User: The target is a redoxin domain-containing protein from Actinomycetes: IRGLHCPVCRKQLSELDKRLTDLREAGVGRVVAVSMESAERSAQLVEQWHLDNLPVAHGLSEEAARDWGLHLSHAIKDGEPDVFNEPGMFVLDQDGTLFWSSVASMPFGRPAVDDLIAGLRFVQKHDYPARGAA

The starting nanobody, numbered sequentially rather than by an antibody scheme, is: QVQLVESGGGLVQPGGSLRLSCAASGFTFSDFAMSWVRQAPGEGFEWVSSINTGGSTKDGDSAKGRFTTSRDDAKNTLYLQMSNLQPEDTGVYYCATTVTLGRYRLYLSWGQGTQVTVSS

Predicted starting complex, target first:
């Protein structure tokens, strides 16, 4: 996620926080939100957004964000960090192999939680393989 | 309410030993990797060591051969046994809840720290 300055991130994480049981039933053992935010700003984010169940990690480095294929942005207005990552979603197998990814250059156009859950249920029911590996 | 409380710090002479503890509450301790991170006066944070959910440890360069990290999931407690302490080991030692993303280490929650001072 982009960070504390992002209302679209707030909406997405608030929904994920409420849907962790649905994700677990669809086969997801662990969900973690990640940002480049400091420890202090990440704690503020968890408190202000009432994320009682969703783990939120902080301190994603610029190197790690680029290594994972995330886009980075510079601040364009007050209240934005000097540099921060744009959104990405990564679903991994238990051995750490990438199964499903979605990366955006904008705060918009993220996978809807209902679509993610429906897709994961399909994968689970049909033993559907990872695609995009060619 | 996630809580991490470090203890066991103090003043010790060079070559001495200390054992640090971190009491955890408010989350399922056994589901998370844990780390020790330290900060010397006027310096940034330095990763000391980590232990995964299966009990396997990784050590930073400064900790290799001198520090042993362990966990007791039944007591929700993380430990750091430090030996052969030197003045450069002086700092505040924090325990932190950790996740890994490939080779990268990220933190969720931090304790308030315990002071370790190594001085003759």

All structures and effects here come from comparing computed predictions, not from measurements.

The binder's Tyr104, in CDR3, lies against the target's Glu63, Ala64, Asp67 and Trp68 and hydrogen-bonds to Asp67. True or false: Tyr104Glu would boost affinity.

Advisor: False; predicted affinity drops sharply. The variant has no reliable placement on the target. Glutamate probably suffers from losing the ring and bringing negative charge to an acidic helix.

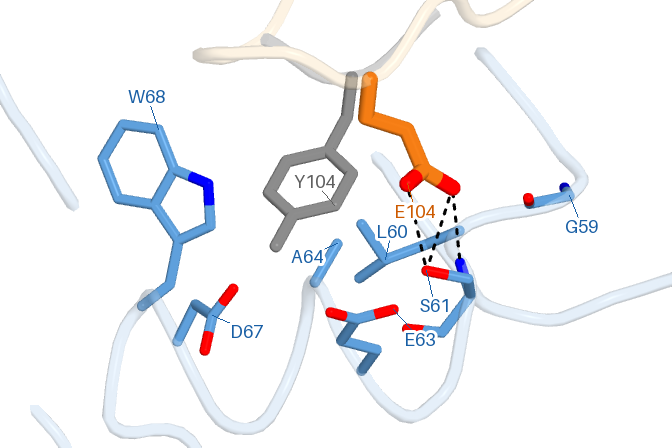
Tyr104Glu near the target's Glu63, Ala64, Asp67 and Trp68, with the old side chain gray, the new one orange and target residues blue. These views use one predicted model apiece and draw its polar contacts as dashes; some don't hold up in repeat predictions, and the text doesn't count them.

User: The binder's Leu106 rests on the target's Val34, Ala57 and Leu60. Is Leu106Ala likely to strengthen binding?

Advisor: Yes, likely, and this variant becomes the current lead. Alanine only grazes those residues and His58. The binder's Val99 gains contact with the target's Ala57, and its Tyr107 with His58, while its Asp31 loses a backbone hydrogen bond to Arg30 and its Leu101 leaves Val34. Less bulk may let CDR3 settle closer.

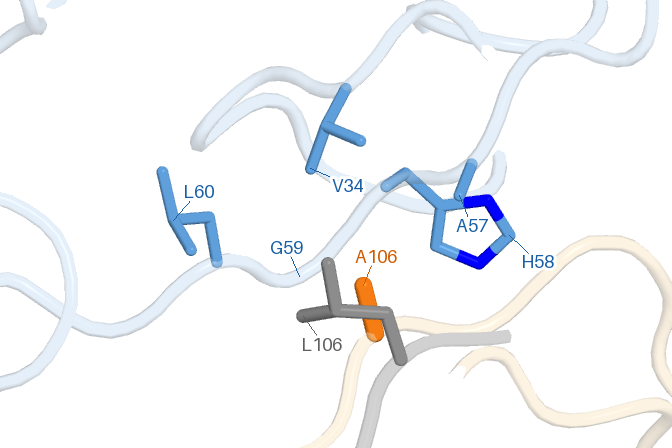
Leu106Ala beside the target's Val34, Ala57, His58 and Leu60.

User: The binder's Leu108 covers the target's Pro55, Val56 and Ala57. What's the effect of Leu108His on binding?

Advisor: Negative, and strongly so in the prediction. No convincing complex emerges. A polar ring is probably a poor match for this hydrophobic patch.

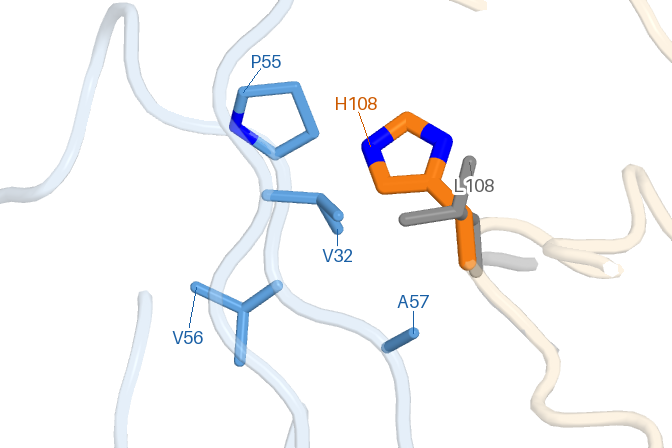
Leu108His next to the target's Pro55, Val56 and Ala57.

User: The binder's Ala106 just brushes the target's Val34, Ala57, His58 and Leu60. Would Ala106Arg strengthen the grip?

Advisor: No, the predicted grip is far weaker, and the binder's position becomes uncertain. A long, charged side chain presumably cannot fit a mostly nonpolar spot where alanine already does better than leucine.

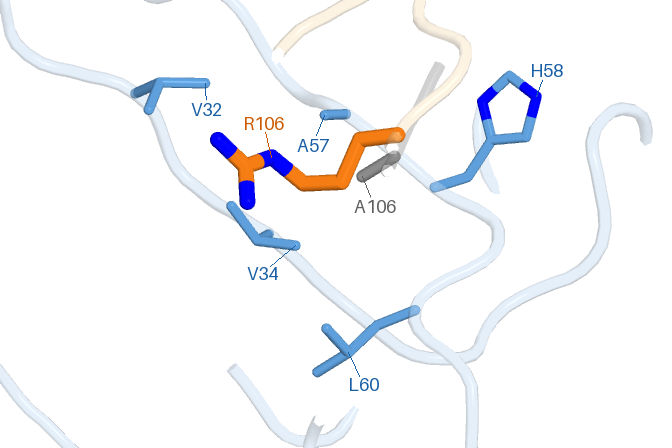
Ala106Arg, overlaid on the earlier design's pose, with the target's Val34, Ala57, His58 and Leu60.

User: In the current lead, Tyr104 touches the target's Glu63, Ala64 and Asp67, still hydrogen-bonding to Asp67. True or false: Tyr104Phe would raise affinity.

Advisor: False; computed affinity falls steeply, with no dependable binding arrangement. Phenylalanine lacks only the hydroxyl, which suggests that donating a hydrogen bond to Asp67 matters.

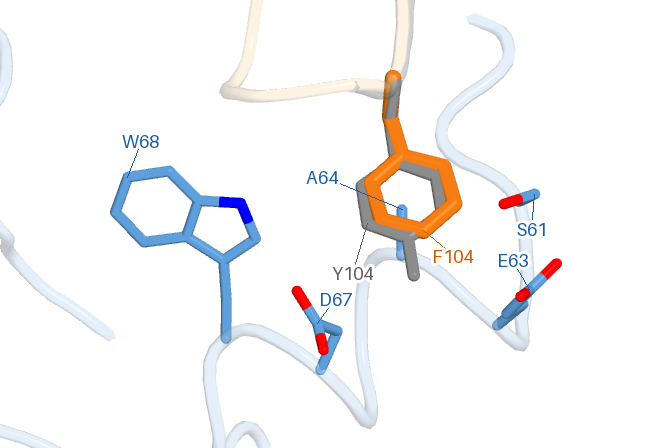
Tyr104Phe alongside the target's Glu63, Ala64 and Asp67.

User: At that same tyrosine, is Tyr104His likely to strengthen binding?

Advisor: Yes, it is predicted to, and the edit joins Leu106Ala in the current lead. Histidine keeps the contacts with the target's Glu63, Ala64 and Asp67, including the hydrogen bond. Those unchanged contacts don't explain the gain, though a smaller polar ring may suit the acidic surface better.

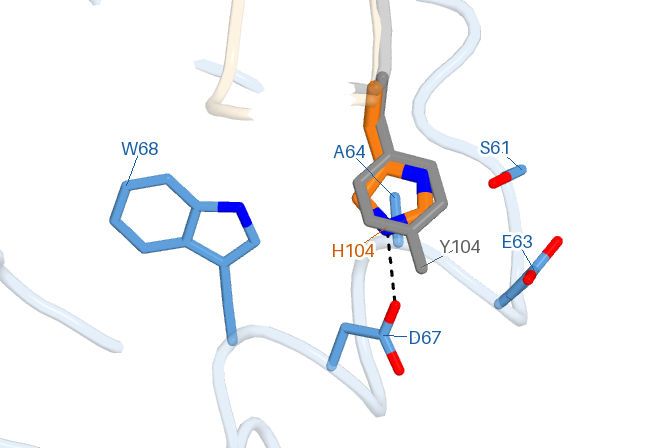
Tyr104His facing the target's Glu63, Ala64 and Asp67.

User: The binder's Leu108 still sits on the target's Pro55, Val56 and Ala57. How does Leu108Phe affect binding?

Advisor: Negatively, by a large predicted margin. Phenylalanine keeps those contacts and reaches the target's Val32, but the binder's Val99 loses Val32 and its Tyr107 no longer rests against His58. The larger ring seems to displace its neighbors, so hydrophobicity alone is not enough.

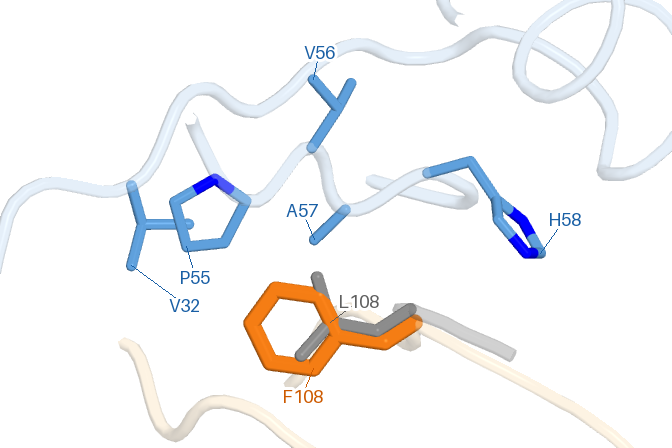
Leu108Phe among the target's Val32, Pro55, Val56, Ala57 and His58.

User: The binder's Tyr107 leans on the target's His58 and hydrogen-bonds to it through the backbone. Would Tyr107Asp tighten the grip?

Advisor: No, the modelled grip weakens greatly, and no trustworthy complex forms. Aspartate has the same backbone atoms, so the loss may come from removing the ring that lies against His58.

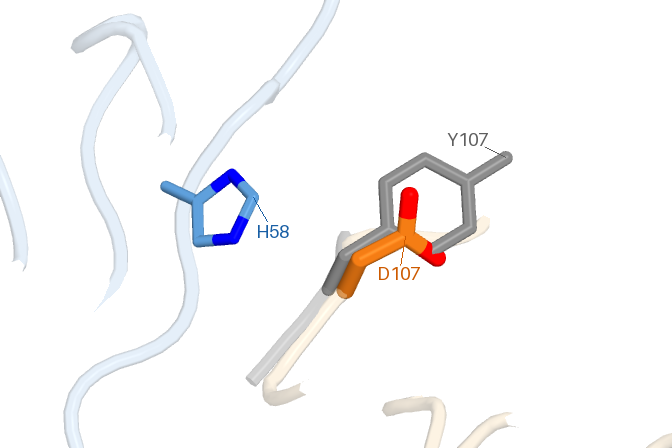
Tyr107Asp beside the target's His58.

User: True or false: Tyr107His, at that same contact with the target's His58, would boost affinity.

Advisor: False; predicted affinity goes far down, and the docking is again uncertain. Not just any ring will do, apparently: tyrosine's broader face may be needed to hold the backbone pairing in place.

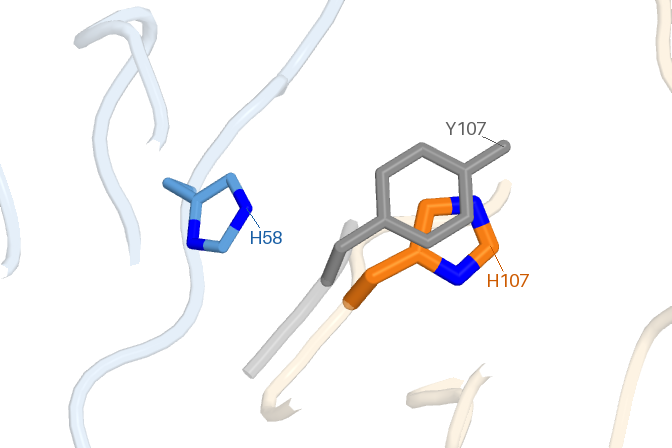
Tyr107His next to the target's His58.

User: The binder's Arg103 forms salt bridges with the target's Glu63 and Asp67. Is Arg103Gln likely to improve binding?

Advisor: No, it is probably neutral, and the current lead keeps arginine. Glutamine makes no lasting contact with the target, yet the prediction hardly moves. The salt bridges may be exposed to water, where charge pairs often contribute little.

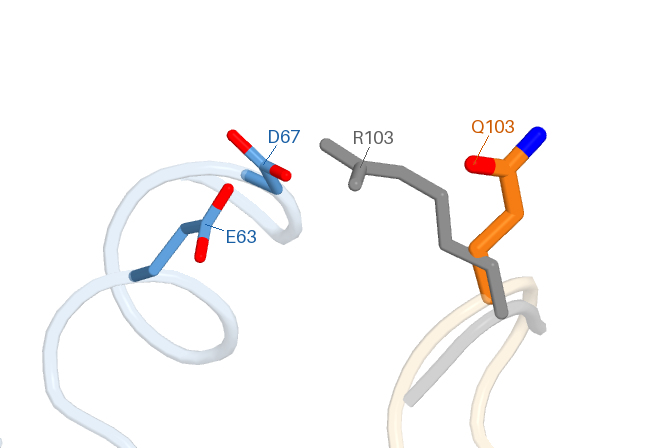
Arg103Gln near the target's Glu63 and Asp67.

User: In CDR1, the binder's Phe32 now only skims the target's Arg30. What's the effect of Phe32Glu?

Advisor: Positive, as predicted, so the current lead takes this edit too. Glutamate forms a salt bridge with Arg30, apparently turning a marginal contact into a useful pairing of opposite charges.

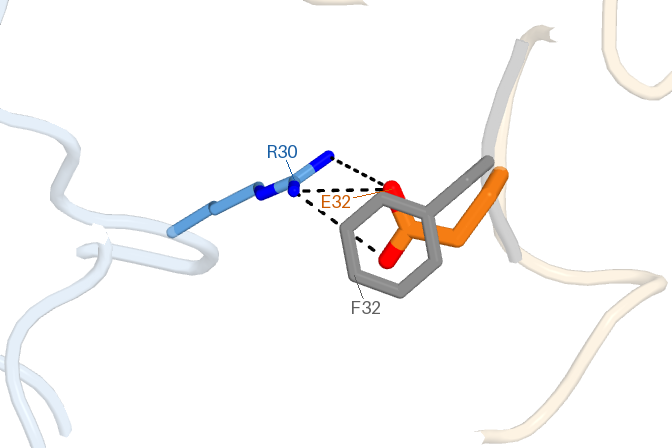
Phe32Glu beside the target's Arg30.

User: Given that salt bridge to the target's Arg30, would Glu32Gln strengthen the binder's hold?

Advisor: No, it weakens the predicted hold. Glutamine has no persistent contact with the target. It is about the same size as glutamate but neutral, which points to charge as the source of the benefit.

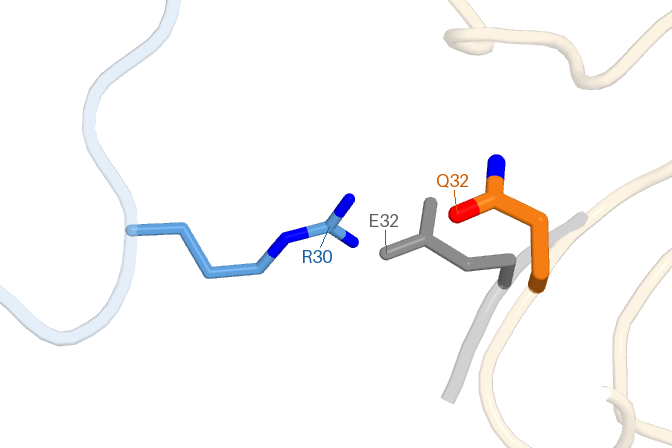
Glu32Gln near the target's Arg30.

User: The binder's Tyr107 retains its contact and backbone hydrogen bonds with the target's His58. True or false: Tyr107Arg would increase affinity.

Advisor: False; expected affinity falls a long way, and the binder finds no well-defined position. With aspartate and histidine also faring badly, this site seems to need tyrosine's shape more than a charge of either sign.

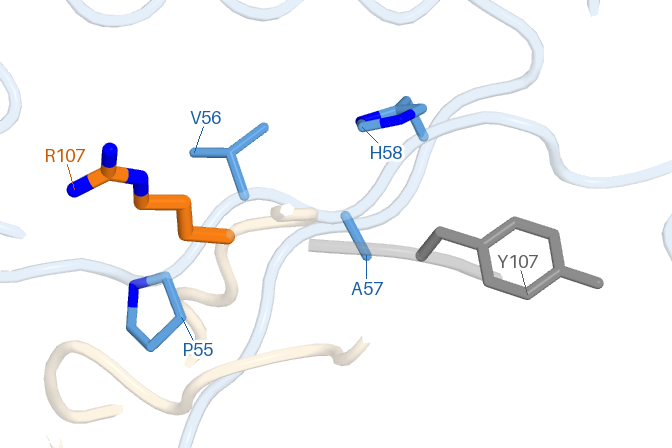
Tyr107Arg, superimposed on the earlier design's pose, with the target's Pro55, Val56, Ala57 and His58.

User: The binder's His104 meets the target's Glu63, Ala64 and Asp67 and hydrogen-bonds to Asp67. Is His104Met likely to strengthen binding?

Advisor: No, it probably weakens it greatly. Methionine lies against the target's Leu60 and Trp68 instead. The binder's Leu101 loses its backbone hydrogen bond to Trp68 and touches the target's Leu92, while its Ala106 presses on Ala57. Like glutamate and phenylalanine, methionine offers Asp67 no side-chain donor, which may be their shared weakness.

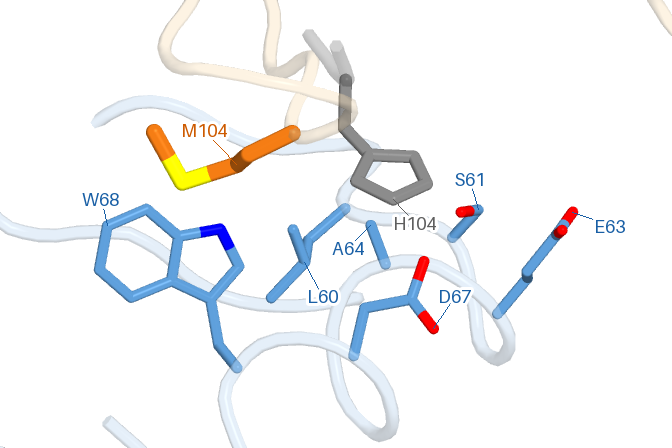
His104Met among the target's Leu60, Glu63, Ala64, Asp67 and Trp68.

User: Back at the binder's Leu108, over the target's Pro55, Val56 and Ala57, what is the effect of Leu108Pro?

Advisor: Negative, with a large predicted loss and no credible docking. Proline has less reach and constrains the backbone, which could disturb the neighboring Tyr107's hydrogen bonds to the target's His58.

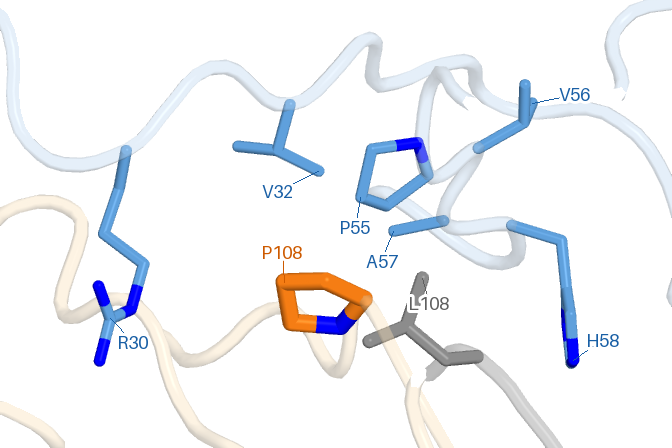
Leu108Pro near the target's Pro55, Val56, Ala57 and His58.

User: The binder's Gly102 makes only glancing contact with the target's Trp68. Would Gly102Asn strengthen the grip?

Advisor: No, predicted binding stays roughly where it was, so glycine remains. Asparagine does rest against Trp68, suggesting there is room for a side chain but little reward for this one.

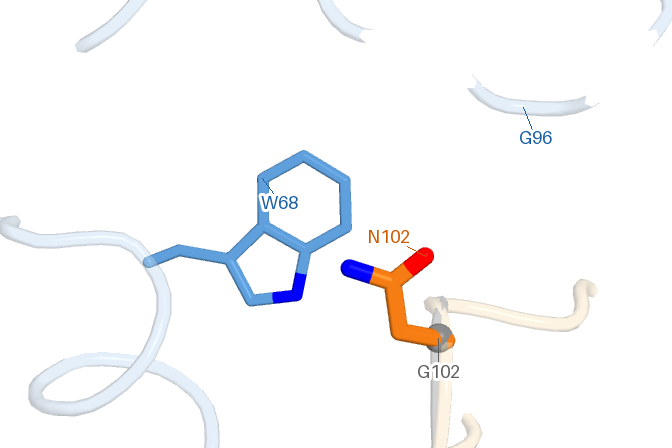
Gly102Asn beside the target's Trp68 and Gly96.

User: The binder's Leu101 nestles against the target's Trp68 and makes a backbone hydrogen bond to it. True or false: Leu101Tyr would boost affinity.

Advisor: False; computed affinity drops heavily, and the complex cannot be placed reliably. Tyrosine may be too bulky and rigid to preserve the fit against Trp68.

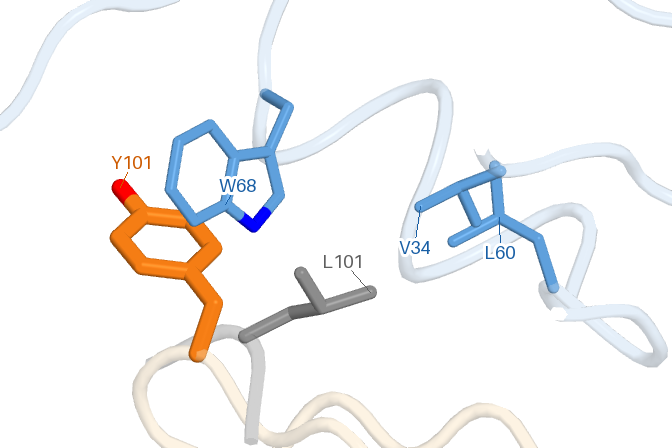
Leu101Tyr, laid onto the earlier design's pose, with the target's Val34, Leu60 and Trp68.

User: Which design comes out best overall?

Advisor: The one carrying Phe32Glu/Tyr104His/Leu106Ala. It is predicted to bind far better than the starting nanobody, with a confidently modelled interface.

Its sequence is: QVQLVESGGGLVQPGGSLRLSCAASGFTFSDEAMSWVRQAPGEGFEWVSSINTGGSTKDGDSAKGRFTTSRDDAKNTLYLQMSNLQPEDTGVYYCATTVTLGRHRAYLSWGQGTQVTVSS

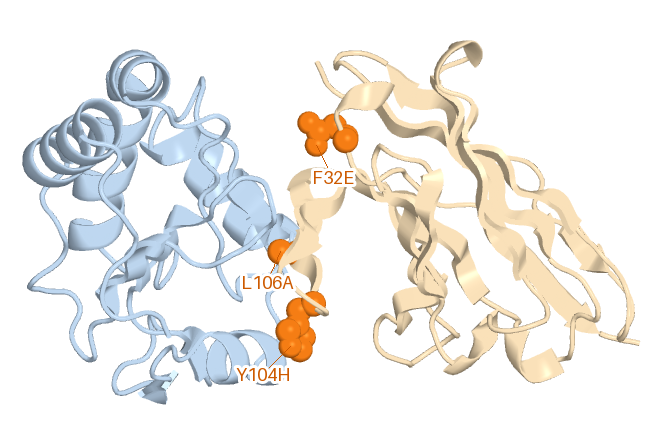
The whole final complex, with the target pale blue, the binder pale orange and the side chains that differ from the start as orange spheres.

User: What does this target want from a binder?

Advisor: The predictions favor an interface carried mainly by CDR3. Along the target's Pro55 to His58, they favor the binder's Leu108 on the hydrophobic patch and Tyr107 with its backbone paired to His58. Next door, binder position 106 does best with a small alanine.

On the target's acidic helix, binder position 104 seems to need a ring that donates a hydrogen bond to Asp67, with histidine ahead of tyrosine. Leu101 suits the target's Trp68, and in CDR1 a negative charge at 32 suits the target's Arg30. The binder's Val99 also contacts the target's Val32 and Ala57, and its framework Trp110 hydrogen-bonds to His58, though neither is varied here. Positions 102 and 103 look more tolerant.

The predictions argue against rings at 108, tyrosine at 101, bulk at 106, side chains without a donor at 104, charged or smaller replacements for Tyr107, and neutralizing Glu32.